# Mutations in a minibinder against ribonucleoside-diphosphate reductase

A lone cysteine, set in a strand between an arginine and a phenylalanine, marked the binding site on the target, a sequence from the ribonucleoside-diphosphate reductase of Hyphomicrobiales. Its designed partner was a 92-residue minibinder. All structures and binding effects described here were computed, not measured.

Target sequence: MTRKPPPYKRRCFAFNFTHEGHLYRASASRYPDGRLAEIFLDVGKFNSPLQQNAETAAVLVSLLLQHGVDADTILHSVRGPIATALEMAVAP

Starting binder: DPDRSGAIFFIEAEDPDIDLRNARYEVSISGQDRRLPREVSGTDAEIIVRVSDLDNVSDSDRVYLRVTDGRGEQLFIFRFRDRPNYAVLQNQ

In silico complex, binder last:
């Protein structure tokens, strides 16, 4: 039992970016101590490979964060739009 | 403890230049273009969005809160089970 889910009451921030001609929208929330707890990623193309990949990547990153993996560690291991989203989520 | 007949989102602005009253607030469930019924109330400092008709939403569904104003669109994404209480609007 090592997963720490995000808190029920938490502040959420939204942002977007363009990656390879596609507009991605992301949202992120943090634990009370300020550590990133979850990230969501959307490209608006329901049932497309881009959307499925964005959703899967965000779920896996969120699971890692909730199991205590440092966001910088994840960032150095991933590529593509999820890496951009994670970089923006950890930026001040 | 939370009432499963609905959900409440508190919307605040990071910047006083953001006009919460002139924004449009829409709520939907992942994979659907269909808007959910919602009621919008509140003040210049804090908007409250109340959403009903969540009885048929699964715990794995994503809830999209879309906020649109003259500066653009911000999309906040939550899992139904892990809904945050607050969305923070930022300057785009």
């Amino acid at each position: 039992m090592t997963r720490k889910p995000p808190p029920y009451k938490r502040r959420c921030f939204a942002f977007n970016f363009t990656h390879e001609g596609h507009l991605y929208r992301a949202s992120a929330s943090r634990y009370p101590d300020g550590r990133l707890a979850e990230i969501f990623l959307d490209v608006g193309k329901f049932n497309s490979p881009l959307q499925q990949n964005a959703e899967t990547a965000a779920v896996l990153v969120s699971l890692l964060l909730q199991h205590g993996v440092d966001a910088d560690t994840i960032l150095h291991s991933v590529r593509g739009p999820i890496a951009t989203a994670l970089e923006m989520a950890v930026a001040p | 403890d939370p009432d499963r007949s609905g959900a409440i989102f508190f919307i605040e602005a990071e910047d006083p230049d953001i006009d919460l009253r002139n924004a449009r607030y829409e709520v939907s469930i992942s994979g659907q273009d269909r808007r959910l019924p919602r009621e919008v109330s509140g003040t210049d400092a804090e908007i409250i969005v109340r959403v009903s008709d969540l009885d048929n939403v699964s715990d794995s569904d994503r809830v999209y809160l879309r906020v649109t104003d003259g500066r653009g669109e911000q999309l906040f994404i939550f899992r139904f089970r892990d809904r945050p209480n607050y969305a923070v609007l930022q300057n785009q």

In the starting model, binder Tyr86 and Val88 made backbone hydrogen bonds with that cysteine, target Cys12, while binder Phe76 and Phe78 rested against it. Binder Ile77 and Arg79 covered target Phe40, and salt bridges reached target Arg11, Arg25 and Glu55. Each step mutated the binder and was compared with the parent, the best design up to that point.

## Step 1. Phe78 and Arg83

Glutamine in place of Phe78, with glutamate in place of Arg83, was a large loss for predicted binding. Gln78 traded the ring's contact with target Cys12 for a hydrogen bond to target Glu38, and position 83 lost an already marginal contact. The binder moved, giving up links to target Asp42 and Arg25. The new hydrogen bond apparently could not compensate.

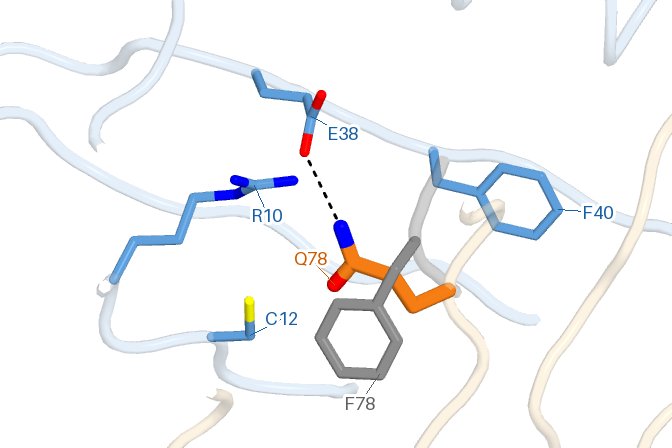
Glutamine in place of Phe78 near target Arg10, Cys12, Glu38 and Phe40, with the old side chain gray, the new one orange and the target's residues blue. Here and below, any dashes link polar atoms that lie close in one sampled model; the text goes by what most predictions agree on, which may be fewer bonds.

## Step 2. Phe76 and Ile77

Incorporating histidine in place of Phe76 and valine in place of Ile77 sharply reduced predicted affinity. Phe76 had spanned target Cys12, Phe13 and Ala14, and Ile77 had leaned on target Phe40. The variant could not be placed reliably, but a more polar ring and a shorter side chain plausibly covered this nonpolar surface less well.

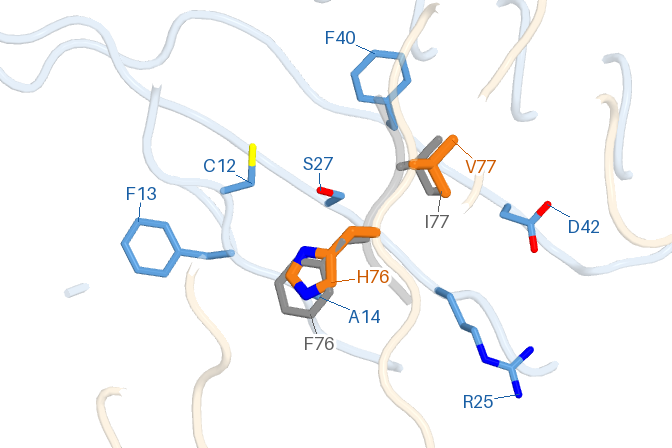
Histidine in place of Phe76 and valine in place of Ile77, with target Cys12, Phe13, Ala14 and Phe40.

## Step 3. Tyr64 and Arg66

Glutamate in place of both Tyr64 and Arg66 made modelled binding weaker. Tyr64 had hydrogen-bonded to target Asp42, while Arg66 had sat near the like charge of target Arg25. Neither glutamate found a lasting partner, and the binder shifted. Acid near target Asp42 may have outweighed any relief from removing the arginine.

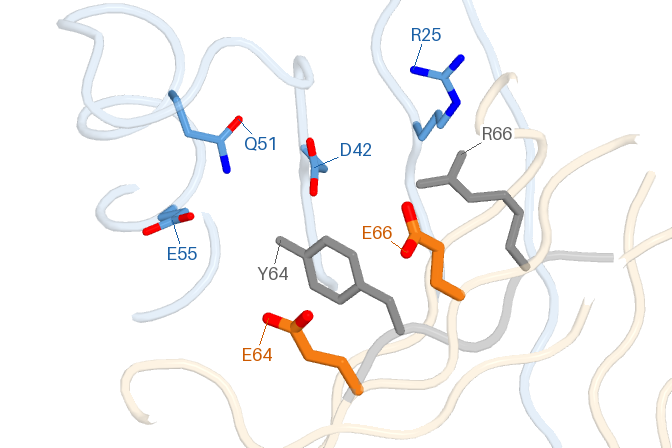
Glutamate in place of Tyr64 and Arg66, with target Arg25, Asp42, Gln51 and Glu55.

## Step 4. Leu75 and Phe76

For the variant with glutamine in place of Leu75 and leucine in place of Phe76, predicted affinity declined steeply. Leu75 had lain against target Arg25 and Asp42, and Phe76 across the cysteine's strand. No dependable arrangement emerged, so poorer nonpolar packing remained only a possible cause.

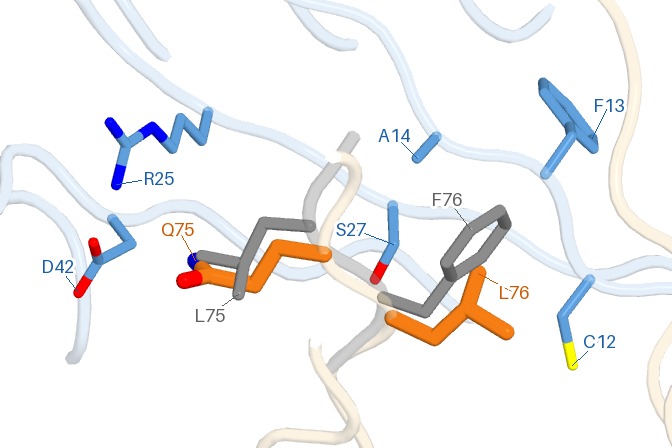
Glutamine in place of Leu75 and leucine in place of Phe76, with target Cys12, Phe13, Arg25 and Asp42.

## Step 5. Phe78 and Val88

The computed effect of leucine in place of Phe78 and glutamine in place of Val88 was strongly unfavorable. Phe78 had touched target Cys12, and Val88 had paired with its backbone while contacting target Arg11 and Phe13. The variant's position was uncertain. Valine suits strands, so its removal may have loosened that pairing.

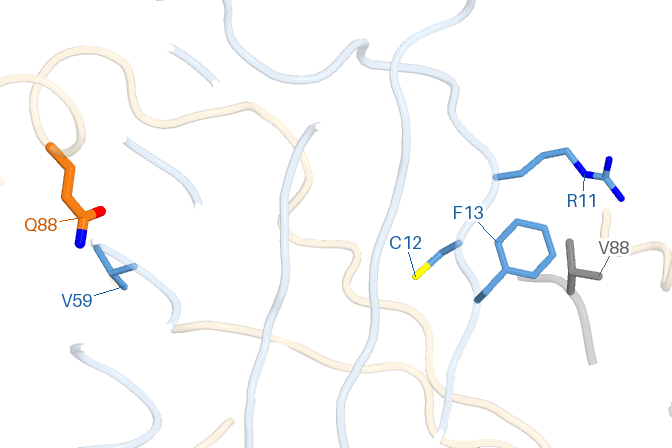
Glutamine in place of Val88, with the variant overlaid on the parent's pose near target Arg11, Cys12 and Phe13.

## Step 6. Glu12 and Tyr64

Arginine in place of both Glu12 and Tyr64 was a large loss for predicted binding. Arg64 formed a salt bridge with target Asp42, the tyrosine's former partner, but binder Arg12 lost the bridge to target Arg11. A positive charge facing that basic loop may have cost more than the new pair returned.

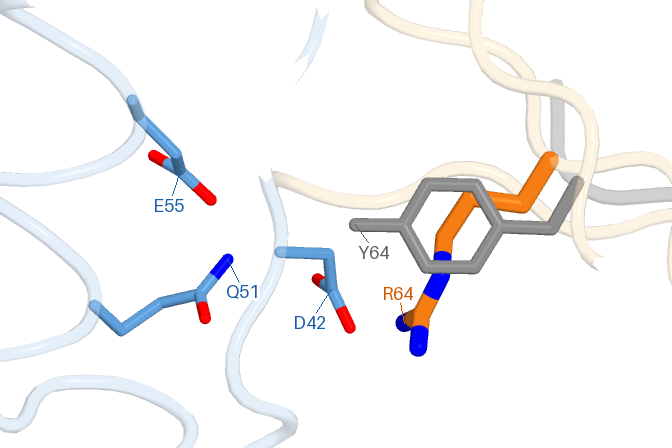
Arginine in place of Tyr64, with target Asp42, Gln51 and Glu55.

## Step 7. Glu73 and Phe78

Incorporating arginine in place of Glu73 and methionine in place of Phe78 greatly reduced predicted affinity. The charge reversal removed the salt bridge to target Arg25, while Met78 left target Cys12 and only grazed target Arg10 and Phe40. The binder repositioned, and its new polar contacts seemed insufficient to repay those losses.

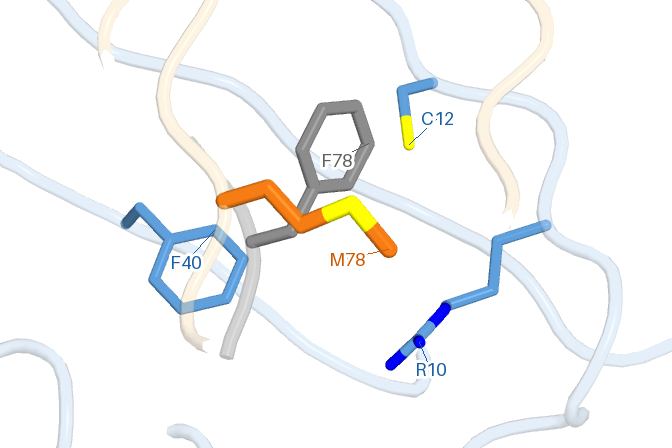
Methionine in place of Phe78, with target Arg10, Cys12 and Phe40.

## Step 8. Val57 and Asn85

Proline in place of Val57, with histidine in place of Asn85, made predicted binding stronger. Neither new residue held a steady contact, although Asn85 had touched target Lys9. Elsewhere, binder Arg62 gained a salt bridge to target Asp42, and binder Leu75 and Ile77 gained contacts with target Ser27, while some with target Arg10 and Arg11 lapsed. Proline may have stiffened its loop, but the contacts offered no direct explanation. Both mutations were carried forward in the new parent.

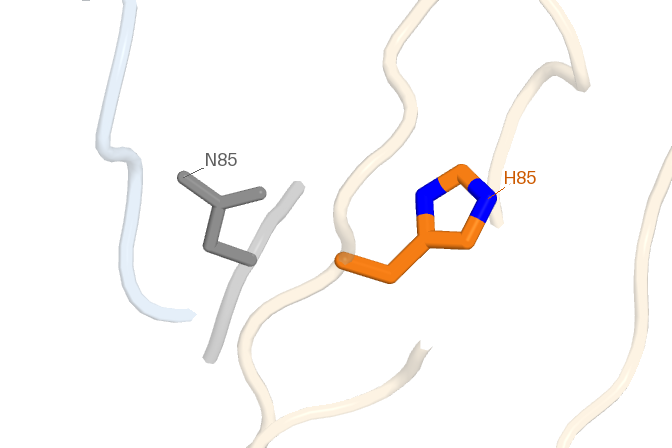
Histidine in place of Asn85, with the old binder overlaid on the new pose and no target residue near enough to draw.

## Step 9. Glu73 and Phe78

For the variant with glutamine in place of Glu73 and tyrosine in place of Phe78, computed affinity declined. Neutral Gln73 lost the salt bridge to target Arg25. The binder shifted, with Tyr78 lying on target Phe40 and Val59 instead of Cys12. Either the missing charge or the added hydroxyl could have been responsible.

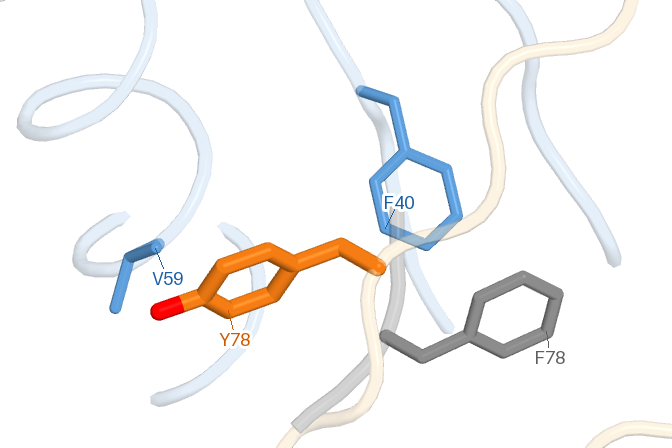
Tyrosine in place of Phe78 near target Phe40 and Val59, with the old binder overlaid on the new pose.

## Step 10. Ile77 and Phe78

The predicted effect of methionine in place of Ile77 and isoleucine in place of Phe78 was strongly unfavorable. Met77 kept the backbone hydrogen bond to target Ser27 and the contact with target Phe40, but Ile78 lost target Cys12, and the binder moved. This suggested, without isolating it, that a short branched side chain lacked the ring's reach.

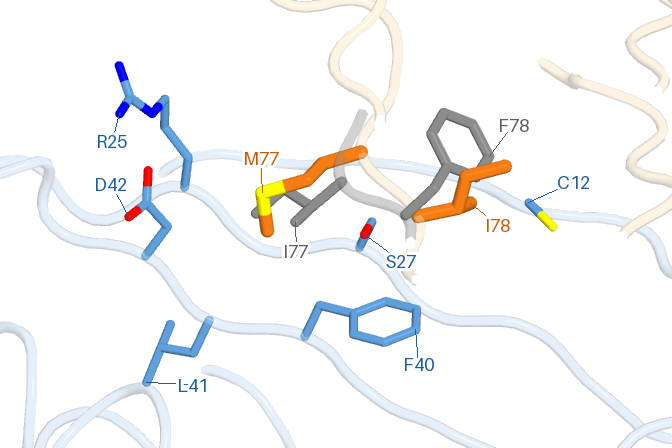
Methionine in place of Ile77 and isoleucine in place of Phe78, with target Cys12, Ser27, Phe40 and Asp42.

## Step 11. Gln74 and Leu75

Tyrosine in place of Gln74, with valine in place of Leu75, was a loss for modelled binding. Gln74 had only brushed target Ala14, and the tyrosine found no partner. Val75 still met target Arg25 but lost the backbone hydrogen bond to target Ser27, perhaps because the strand sat less snugly.

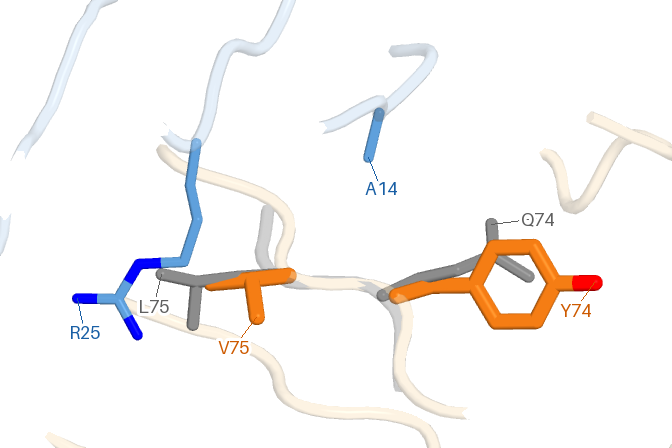
Tyrosine in place of Gln74 and valine in place of Leu75, with target Ala14 and Arg25.

## Step 12. Phe76 and Ile77

Incorporating serine in place of Phe76 and tyrosine in place of Ile77 sharply reduced expected affinity. Ser76 vacated target Cys12, Phe13 and Ala14. In the displaced binder, Tyr77 left target Phe40 and hydrogen-bonded to target Gln51 and Glu55. These polar bonds appeared a poor exchange for buried nonpolar surface.

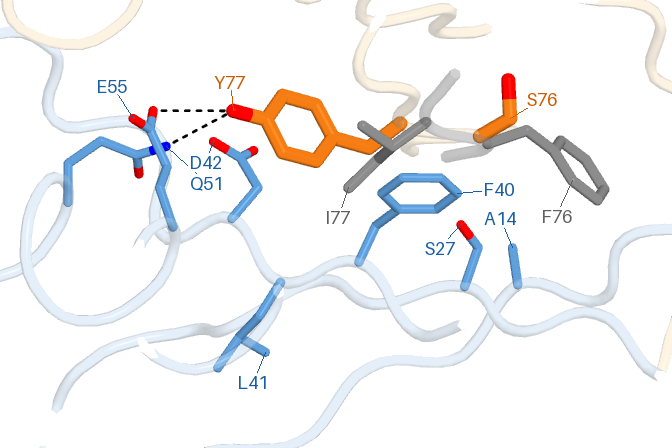
Serine in place of Phe76 and tyrosine in place of Ile77, with target Ala14, Phe40, Gln51 and Glu55.

## Step 13. Arg79 and Ala87

Glutamate in place of Arg79, with isoleucine in place of Ala87, made predicted binding much weaker. Arg79 had covered target Phe40 and formed a salt bridge with target Glu38, while Ala87 had scarcely reached target Cys12. No trustworthy complex resulted. Repulsion from target Glu38 or crowding by the isoleucine could have contributed.

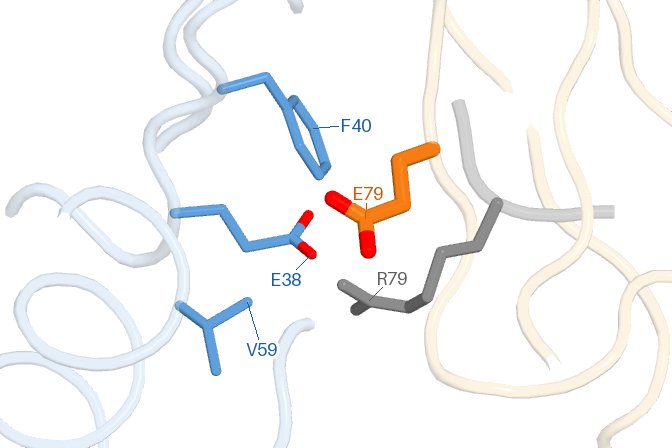
Glutamate in place of Arg79, with target Glu38, Phe40 and Val59.

## Step 14. Glu14 and Ala87

For the variant with glutamine in place of Glu14 and glycine in place of Ala87, predicted affinity fell steeply. Both positions made only glancing contacts before and after, which explained little. The binder nevertheless moved and lost salt bridges to target Arg11 and Asp42. A flexible glycine between binder Tyr86 and Val88 may have destabilized their strand.

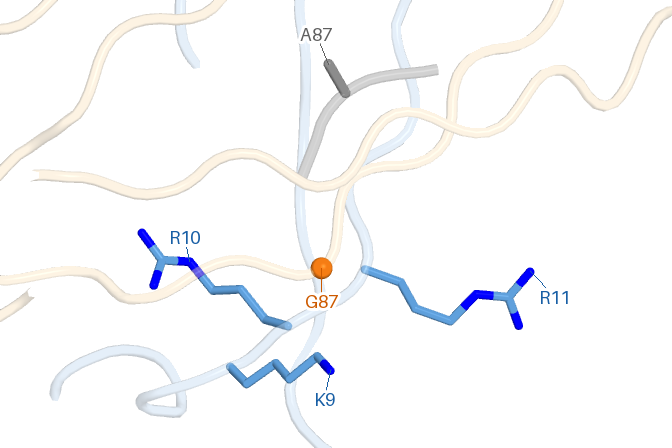
Glycine in place of Ala87 near target Lys9, Arg10 and Arg11, with the old binder overlaid on the new pose.

## Step 15. Arg62 and Phe76

The computed effect of glutamine in place of Arg62 and methionine in place of Phe76 was unfavorable. Gln62 touched target Phe40 but lost the arginine's bonds to target Leu41 and Asp42, and the binder shifted. Met76 still covered target Cys12, Phe13 and Ala14, which may have limited the damage.

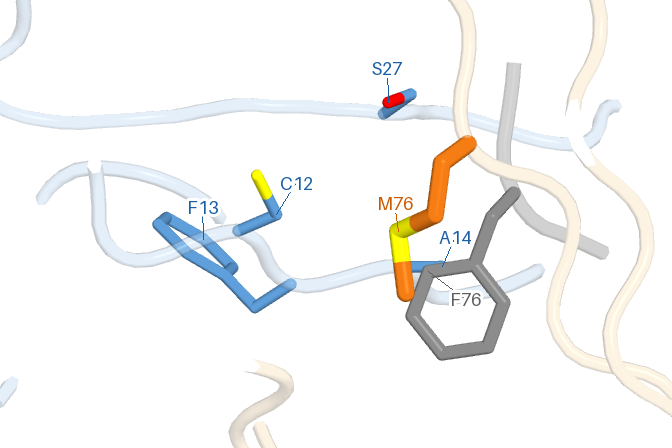
Methionine in place of Phe76, with target Cys12, Phe13, Ala14 and Ser27.

## Step 16. Arg62 and Tyr64

Lysine in place of Arg62, with glycine in place of Tyr64, was a large loss for predicted binding. Both positions lost contact with target Asp42, and Lys62 merely skimmed target Val59 despite keeping the charge. Glycine may also have weakened the binder's sheet, since binder Leu75 and Ile77 lost contacts with target Ser27.

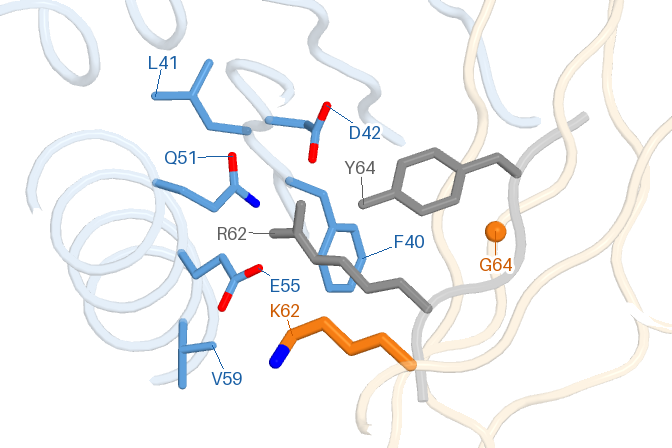
Lysine in place of Arg62 and glycine in place of Tyr64, with target Leu41, Asp42, Glu55 and Val59.

## Step 17. Asp15 and Arg38

Incorporating serine in place of Asp15 and valine in place of Arg38 greatly boosted predicted affinity. Neither loop position held a steady target contact before or after, so the effect was presumably indirect. Binder Glu12 gained packing against target Arg11, binder Glu73 a backbone hydrogen bond to target Arg25, and binder Leu75 contact with target Asp42. Binder Arg62 and Tyr64 lost their bonds to that aspartate, suggesting these were dispensable. This variant became the parent.

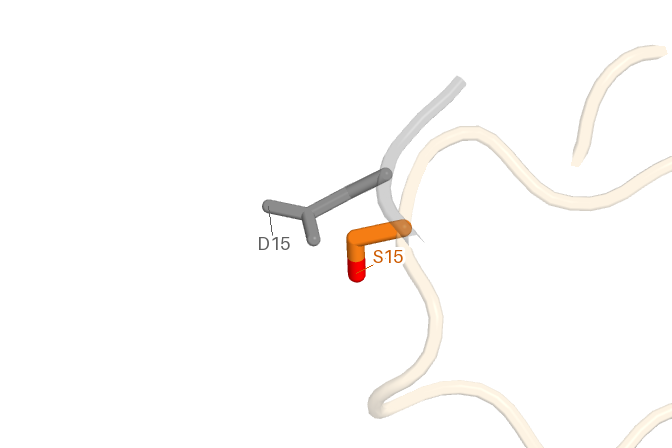
Serine in place of Asp15, with no target residue near enough to draw.

## Step 18. Phe76 and Ile77

Serine in place of Phe76, with methionine in place of Ile77, made modelled binding much weaker. Met77 preserved the contacts with target Ser27 and Phe40, whereas Ser76 only grazed the patch the ring had covered. The binder shifted and its Glu12 left target Arg11. Removal of the ring seemed the likelier cause, although methionine was never tested alone.

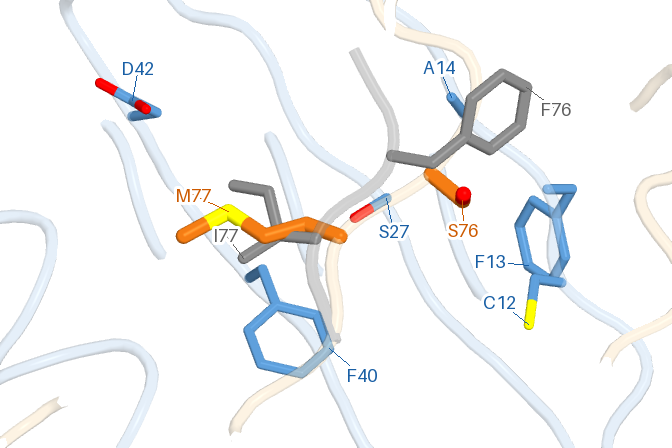
Serine in place of Phe76 and methionine in place of Ile77, with target Cys12, Phe13, Ala14 and Phe40.

## The final design and the target's preferences

The best design came from step 17 and was predicted to bind far better than the start. It carried Pro57 and His85 from step 8, together with Ser15 and Val38.

Final binder: DPDRSGAIFFIEAESPDIDLRNARYEVSISGQDRRLPVEVSGTDAEIIVRVSDLDNPSDSDRVYLRVTDGRGEQLFIFRFRDRPHYAVLQNQ

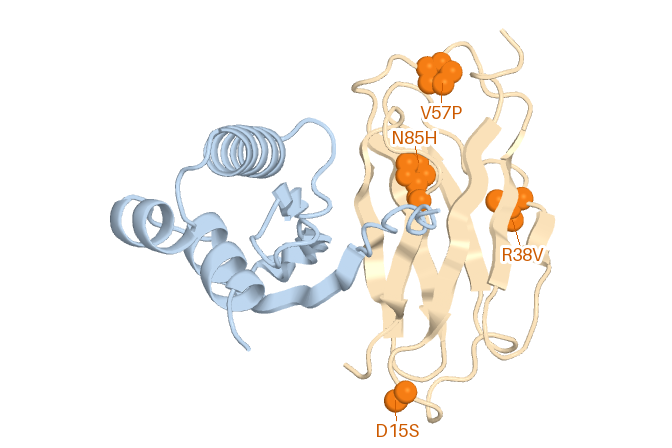
The whole final complex, with the target pale blue, the binder pale orange and the side chains that differ from the start as orange spheres.

The predictions favored binder strands held by backbone hydrogen bonds, from Tyr86 and Val88 to target Cys12 and from Ile77 to target Ser27. They favored a nonpolar center, with binder Phe76 and Phe78 around the cysteine, Leu75 against target Arg25, Ile77 on target Phe40 and Val88 on target Phe13. Complementary charges surrounded it, as binder Glu12, Glu73 and Asp82 met target Arg11, Arg25 and Arg10, respectively, and binder Arg79 met target Glu38.

Because mutations came in pairs, individual contributions remained inferences. On that evidence, the predictions disfavored replacing either central phenylalanine, removing or reversing the charge at binder positions 12, 73 or 79, and putting glycine into interface strands. They favored keeping that core intact and varying positions outside it, mostly in loops.